The target was a bacterial protein of the gamma carbonic anhydrase family, with this sequence: MPFLEAEMQTIDESVYLSPTAQIYGRVQIGEGSSVWPNAVIRSEAQQVEIGRYTNIQDFVMIHVGYDAPTRVGDFCSITHHAILHGCTVGDQCLIGINATLMDGAVIGAGSIVAGGAFITEGSEFPERSIIAGVPARRIKERDSAQANRLNAWQYHRNAQAYRAGDHRAWTGPEYERWLSHLQEEVAQDLDLKRLESQKLKASPSTP

The starting design was a 78-residue minibinder: SSDWINLDEFLQLLDQLAAHLSDEQREQYEEILEATFEEHEESAGGGESEEAQDQIFIDSFFDKLDGNPKLFNALFIQ

Backbone model:
């Protein structure tokens, strides 16, 4: 029932949806996010929630478990061929190429799941983790939030270019100038909950 | 699980992750790994547990790797 599915979905008008992306069932996608070619999101039961400025890259499969919704936070990169099945991904995470996250898995904010990793059912990893392997293990505590946010912004910029029919925006002098400004802004981002308060109080000027 | 990796598991994982490195990146990776082993051997014999020594090794490896973002990405992201 296409009409019913449209009523069950809340996809912000700013979201880039590739013409070959397939989205079915109860799905919410927040401001500035993107869904890239041949990604599939299905929520016949439960729900899929995707935050703001999060990219769901090419060939990603997002589904749910019987009792396991899938949730992805803000400023995440779910990279090529990843599989998310009934899991929770915190803000500012990067899920590496071809990684698999099973029902009940939890990835804390500011983490990296390395390419090819297999996160077994029910595994929980705290914030600021580097996670790798089959089966996945916690390798190191490392705050990747800033780097992951930077990557998410780059994908957002490219997604907006794709909406306008421009497939050559991730290169050249204009991109390089934009990237330099972005790096300064992300380093001084006052909205990051974990930024040291001294930056907020000591430096009111912005570049 | 959320259990921490030990050193033997970490070295096995690195071998797998390094399989795709270019010749230049492999040389950089091997230099970092060798330097980490040498540093660890010079400081070995402290009172720390084996688990703490494993984590010290892993932390030292990442400290050296942080200076080479392209290599970090090749190992862990792609």
């Amino acid at each position: 029932m296409p009409f019913l599915e449209a009523e069950m979905q809340t996809i912000d008008e700013s979201v880039y949806l590739s013409p070959t992306a397939q989205i079915y069932g109860r799905v919410q996608i927040g401001e500035g996010s993107s869904v890239w070619p041949n990604a599939v999101i299905r929520s016949e039961a439960q729900q899929v929630e995707i935050g703001r400025y999060t990219n769901i890259q090419d060939f990603v499969m997002i589904h749910v478990g019987y009792d396991a919704p899938t949730r992805v936070g803000d400023f995440c990169s779910i990279t090529h061929h990843a599989i998310l099945h009934g899991c929770t991904v915190g803000d500012q995470c990067l899920i590496g190429i071809n990684a698999t996250l099973m029902d009940g898995a939890v990835i804390g904010a500011g983490s990296i799941v390395a390419g090819g990793a297999f996160i077994t059912e029910g595994s929980e990893f705290p914030e600021r983790s580097i996670i790798a392997g089959v089966p996945a293990r916690r390798i190191k505590e490392r705050d990747s939030a800033q780097a992951n946010r930077l990557n998410a912004w780059q994908y957002h910029r490219n997604a907006q270019a794709y909406r306008a029919g421009d497939h050559r925006a991730w290169t050249g002098p204009e991109y390089e100038r934009w990237l330099s400004h972005l790096q300064e802004e992300v380093a001084q981002d006052l909205d990051l909950k974990r930024l040291e308060s001294q930056k907020l109080k000591a430096s009111p000027s912005t570049p | 699980s959320s259990d921490w990796i030990n050193l033997d598991e970490f070295l096995q994982l690195l071998d797998q992750l390094a399989a795709h490195l270019s010749d230049e990146q492999r040389e950089q990776y091997e230099e970092i790994l060798e330097a980490t082993f040498e540093e660890h051997e010079e400081s070995a014999g402290g009172g720390e547990s084996e688990e703490a020594q494993d984590q010290i090794f892993i932390d030292s490896f990442f400290d050296k790797l942080d200076g080479n973002p392209k290599l970090f990405n090749a190992l862990f992201i792609q």

All structures and binding effects described here were computed, and none was measured.

The site lay across strands and loops of the target, where L94, I112, A114, I130, A132 and I139 offered nonpolar surface and R137, K140 and R142 offered positive charge. The binder met it with an N-terminal loop and helices 1, 3 and 4. Its E9, D59 and D66 formed salt bridges with target R137, K140 and R142, respectively.

The first mutation, I5V, shortened a binder loop residue that rested on target R137 and I139 and shared a backbone hydrogen bond with R138. With I5V present, the binder's hold was predicted to tighten, and the variant became the current lead. Valine kept both packing partners but lost the hydrogen bond. Elsewhere, binder F76 gained target I139, binder L13 drew away from target A132 and I139, and binder I77 left target I112. These mixed shifts offered no single explanation for the gain.

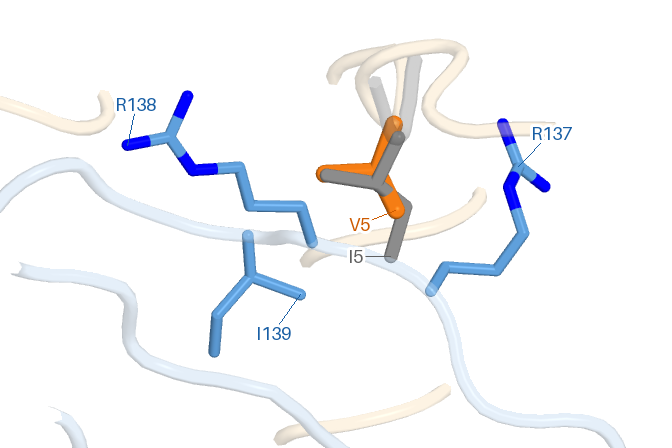
I5V beside target R137, R138 and I139, with the old side chain in gray, the new one in orange and target residues in blue. These views use one predicted model apiece and draw its polar contacts as dashes; the text counts only contacts that most of the models share.

V5K put a positive charge where the new valine lay against target R137 and I139. The predicted effect was a looser hold than the current lead's. Lysine only grazed R137, and the loop's contacts shifted: binder S2 engaged target R137 and R138, while binder W4 lost its hydrogen bond and some packing. A cation was probably ill suited to a spot between an arginine and a nonpolar isoleucine.

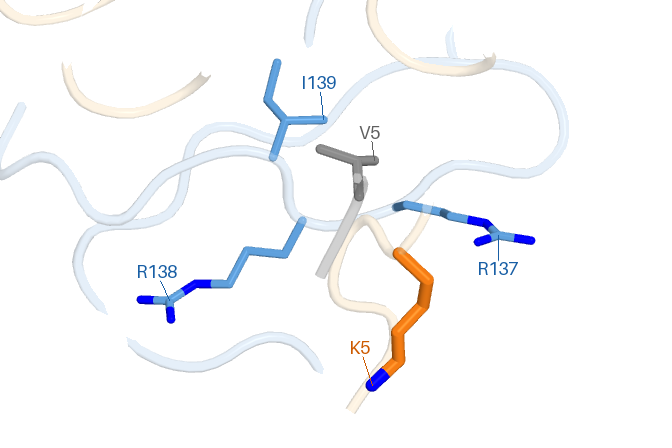
V5K with target R137, R138 and I139.

V5Y replaced the same valine, on target R137 and I139, with an aromatic ring. Given V5Y, the variant was expected to equal the current lead in binding, and valine stayed. Tyrosine lay against target R137, R138 and I139 and hydrogen-bonded to the backbone of A132. The position evidently had room for a large uncharged side chain, although the added contacts brought no net benefit.

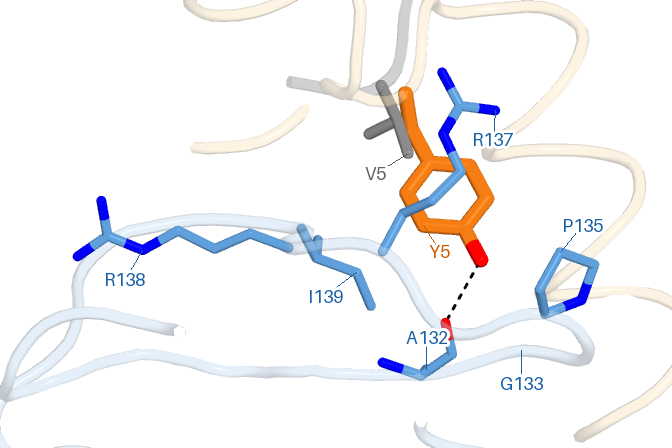
V5Y among target A132, R137, R138 and I139.

In helix 4, F72V removed a ring that spanned target I112, I130 and R142. The computed verdict was an impaired binder relative to the current lead. Valine retained only a faint contact with R142, and was probably too short to cover the two isoleucines and shield them from water.

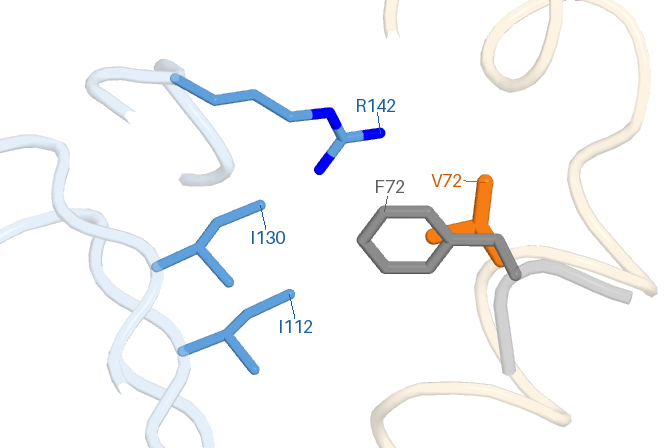
F72V with target I112, I130 and R142.

Further along that helix, I77H placed a more polar side chain where isoleucine touched target L94. Predicted binding after I77H was about the same as the current lead's, and the mutation was not kept. Histidine also rested on L94, suggesting that this contact did not require an aliphatic partner.

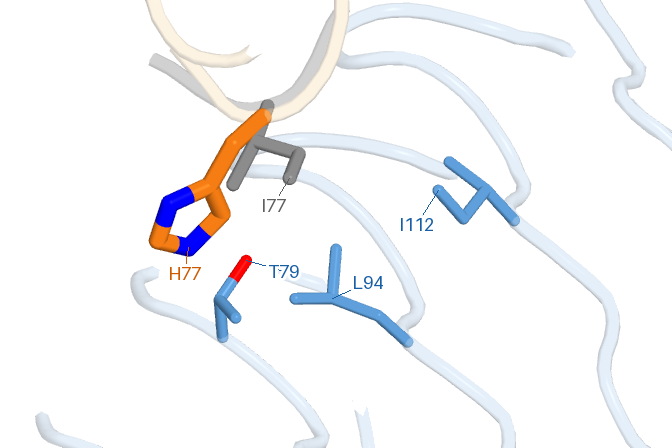
I77H near target T79, L94 and I112.

In helix 3, F62W enlarged a ring seated against target I130, I139 and K140. The prediction classed it as affinity-lowering against the current lead. Tryptophan kept the same partners, but binder F10 lost its contact with target I139. The larger ring may have crowded a neighbor that shared this isoleucine.

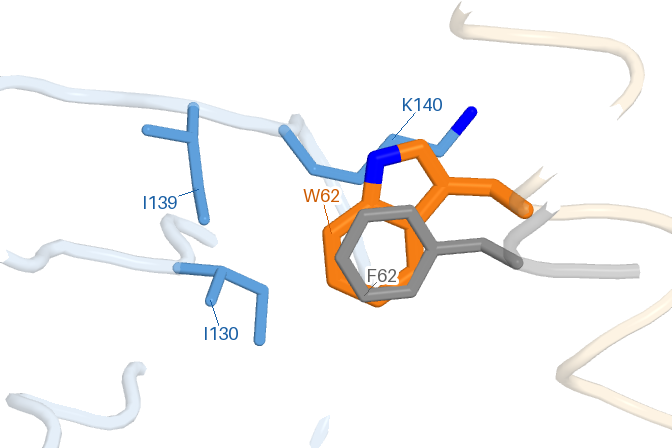
F62W with target I130, I139 and K140.

F10Y added a hydroxyl to that neighbor, the helix 1 phenylalanine lying on target I139. With this mutation in place, the modelled hold was looser than the current lead's. Tyrosine still touched I139, so the contacts did not explain the loss. One possibility was the cost of partly burying a hydroxyl without a hydrogen-bond partner.

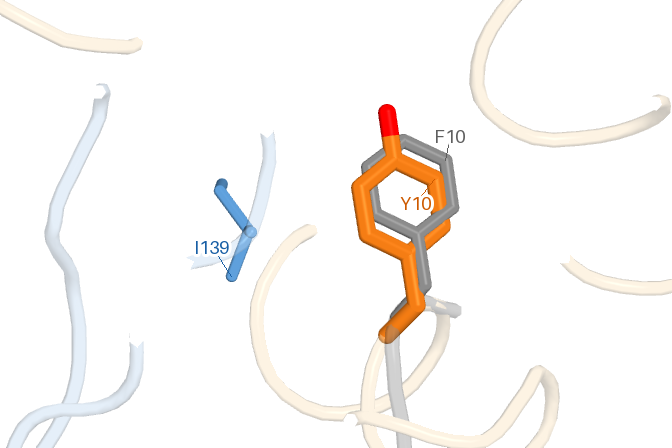
F10Y beside target I139.

I77V trimmed the helix 4 isoleucine that met target L94. The change left the predicted hold neither appreciably tighter nor looser, and the current lead stood. Valine reached L94 just as isoleucine and histidine had, which pointed to a tolerant position.

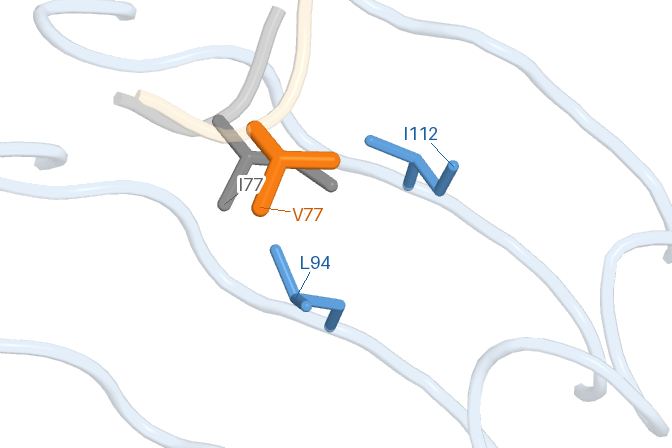
I77V with target L94 and I112.

Back in the binder's loop, W4H replaced a tryptophan that stretched over target R138, I139, K140 and E141 and made a backbone hydrogen bond to R137. Given this mutation, the variant was expected to match the current lead in binding, and it was not adopted. Histidine merely brushed R137 and R138. The tryptophan's broad contact apparently contributed little net energy, perhaps because much of it involved charged residues that are well solvated by water.

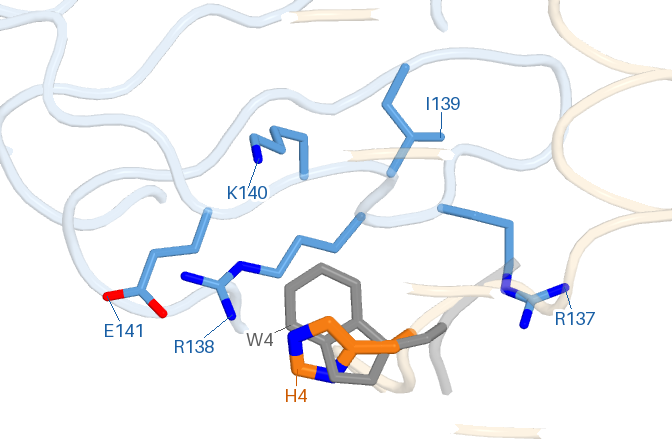
W4H along target R137 to E141.

Next to it, D3E lengthened an acidic binder residue that had only glancing contact with target R137 and R138. The modelled verdict was an equivalent binder, so the current lead remained. Glutamate engaged the arginines no more closely, and the extra reach seemed to add nothing.

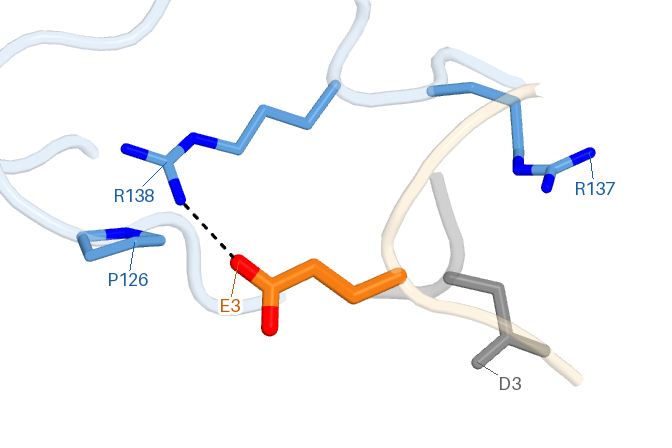
D3E near target P126, R137 and R138.

In helix 1, L13I moved the branch point of a side chain that only skimmed target A132, G133 and I139. Predicted binding improved after L13I, and the variant, which also carried I5V, became the current lead. Isoleucine settled against target A132 and R137. Since the two side chains are isomers of similar hydrophobicity, the gain probably came from shape, with isoleucine better fitting the alanine and the arginine's aliphatic stem.

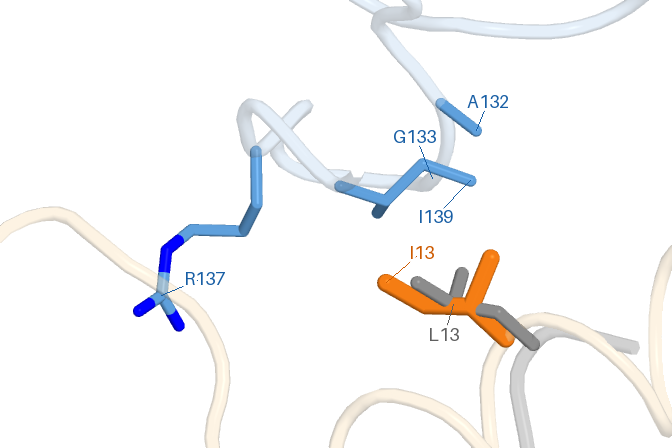
L13I with target A132, G133, R137 and I139.

On this background, W4Y exchanged the loop tryptophan, still spread over target R138 to E141, for tyrosine. The calculation marked the variant as affinity-preserving, and the current lead was retained. Tyrosine kept the backbone hydrogen bond to target R137 but gave up the packing. As with histidine, this suggested that the large ring was dispensable.

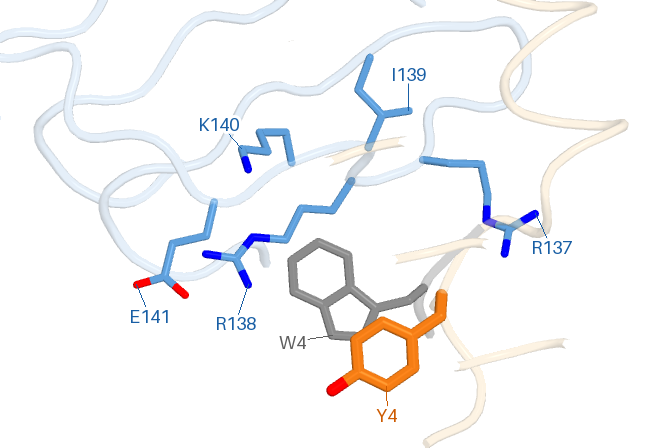
W4Y along target R137 to E141.

F76Y added a hydroxyl to a helix 4 residue whose ring sat among target A114, I130 and I139 and whose backbone hydrogen-bonded to that of G115. With F76Y present, the hold was predicted to become far looser than the current lead's. The backbone bond survived, but the residue left its nonpolar partners and lay against G115. That hydrophobic surface probably could not accommodate the hydroxyl's added length and polarity.

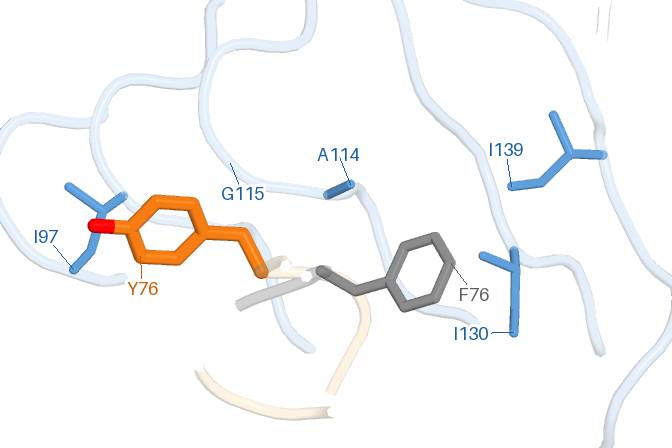
F76Y among target I97, A114, G115, I130 and I139.

D3Y put an aromatic ring in place of the loop aspartate at the fringe of target R137 and R138. Its computed effect was a hold much like that of the current lead, which stayed unchanged. Tyrosine met target F125, P126 and R138 and made backbone hydrogen bonds with R137 and R138. The cost of ordering a residue so near the chain end may have offset these interactions.

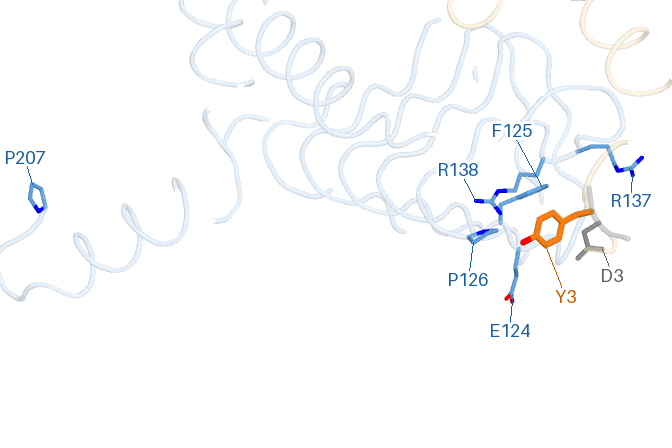
D3Y with target F125, P126, R137 and R138.

In helix 1, L17F enlarged a leucine that scarcely reached target A114, G115 and A132. Given L17F, the variant was expected to fall far short of the current lead in binding. Phenylalanine pressed on A114 and A132, and binder D3 and V5 gained backbone hydrogen bonds to target R138, but binder F76 lost target I130. The new ring may have crowded F76, although V5Y had lost the same contact without penalty, so that loss was at best a partial explanation.

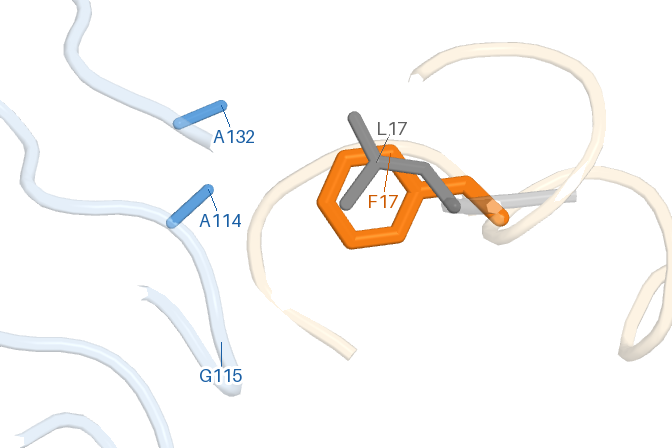
L17F beside target A114, G115 and A132.

The best design overall carried I5V and L13I and was predicted to bind far better than the start, with a confidently modelled interface. Its sequence was: SSDWVNLDEFLQILDQLAAHLSDEQREQYEEILEATFEEHEESAGGGESEEAQDQIFIDSFFDKLDGNPKLFNALFIQ

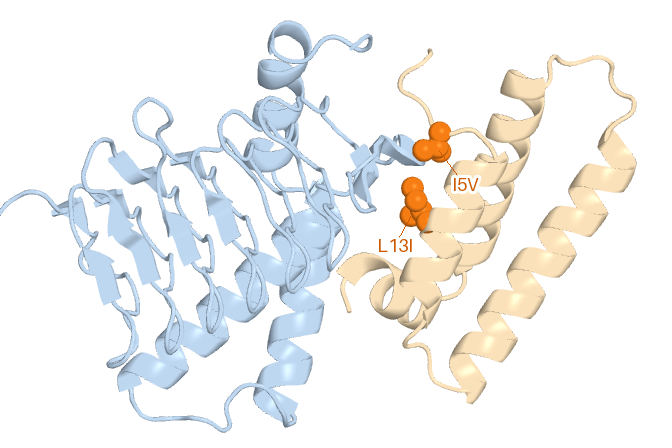
The whole final complex, with the target in pale blue, the binder in pale orange and the side chains changed by I5V and L13I as orange spheres.

Against this target, the predictions favored closely fitted nonpolar side chains over target I112, A114, I130, A132 and I139. Binder phenylalanines 10, 62, 72 and 76 appeared to carry the interface, supported by valine at 5, where tyrosine also served, and isoleucine at 13. The salt bridges from binder E9, D59 and D66 persisted, but their contribution was not tested. Binder positions 3, 4 and 77 tolerated every replacement tried, even where contacts were gained or lost. The predictions disfavored a hydroxyl at 10 and especially 76, a larger side chain at 62 and especially 17, a short one at 72, and a positive charge at 5.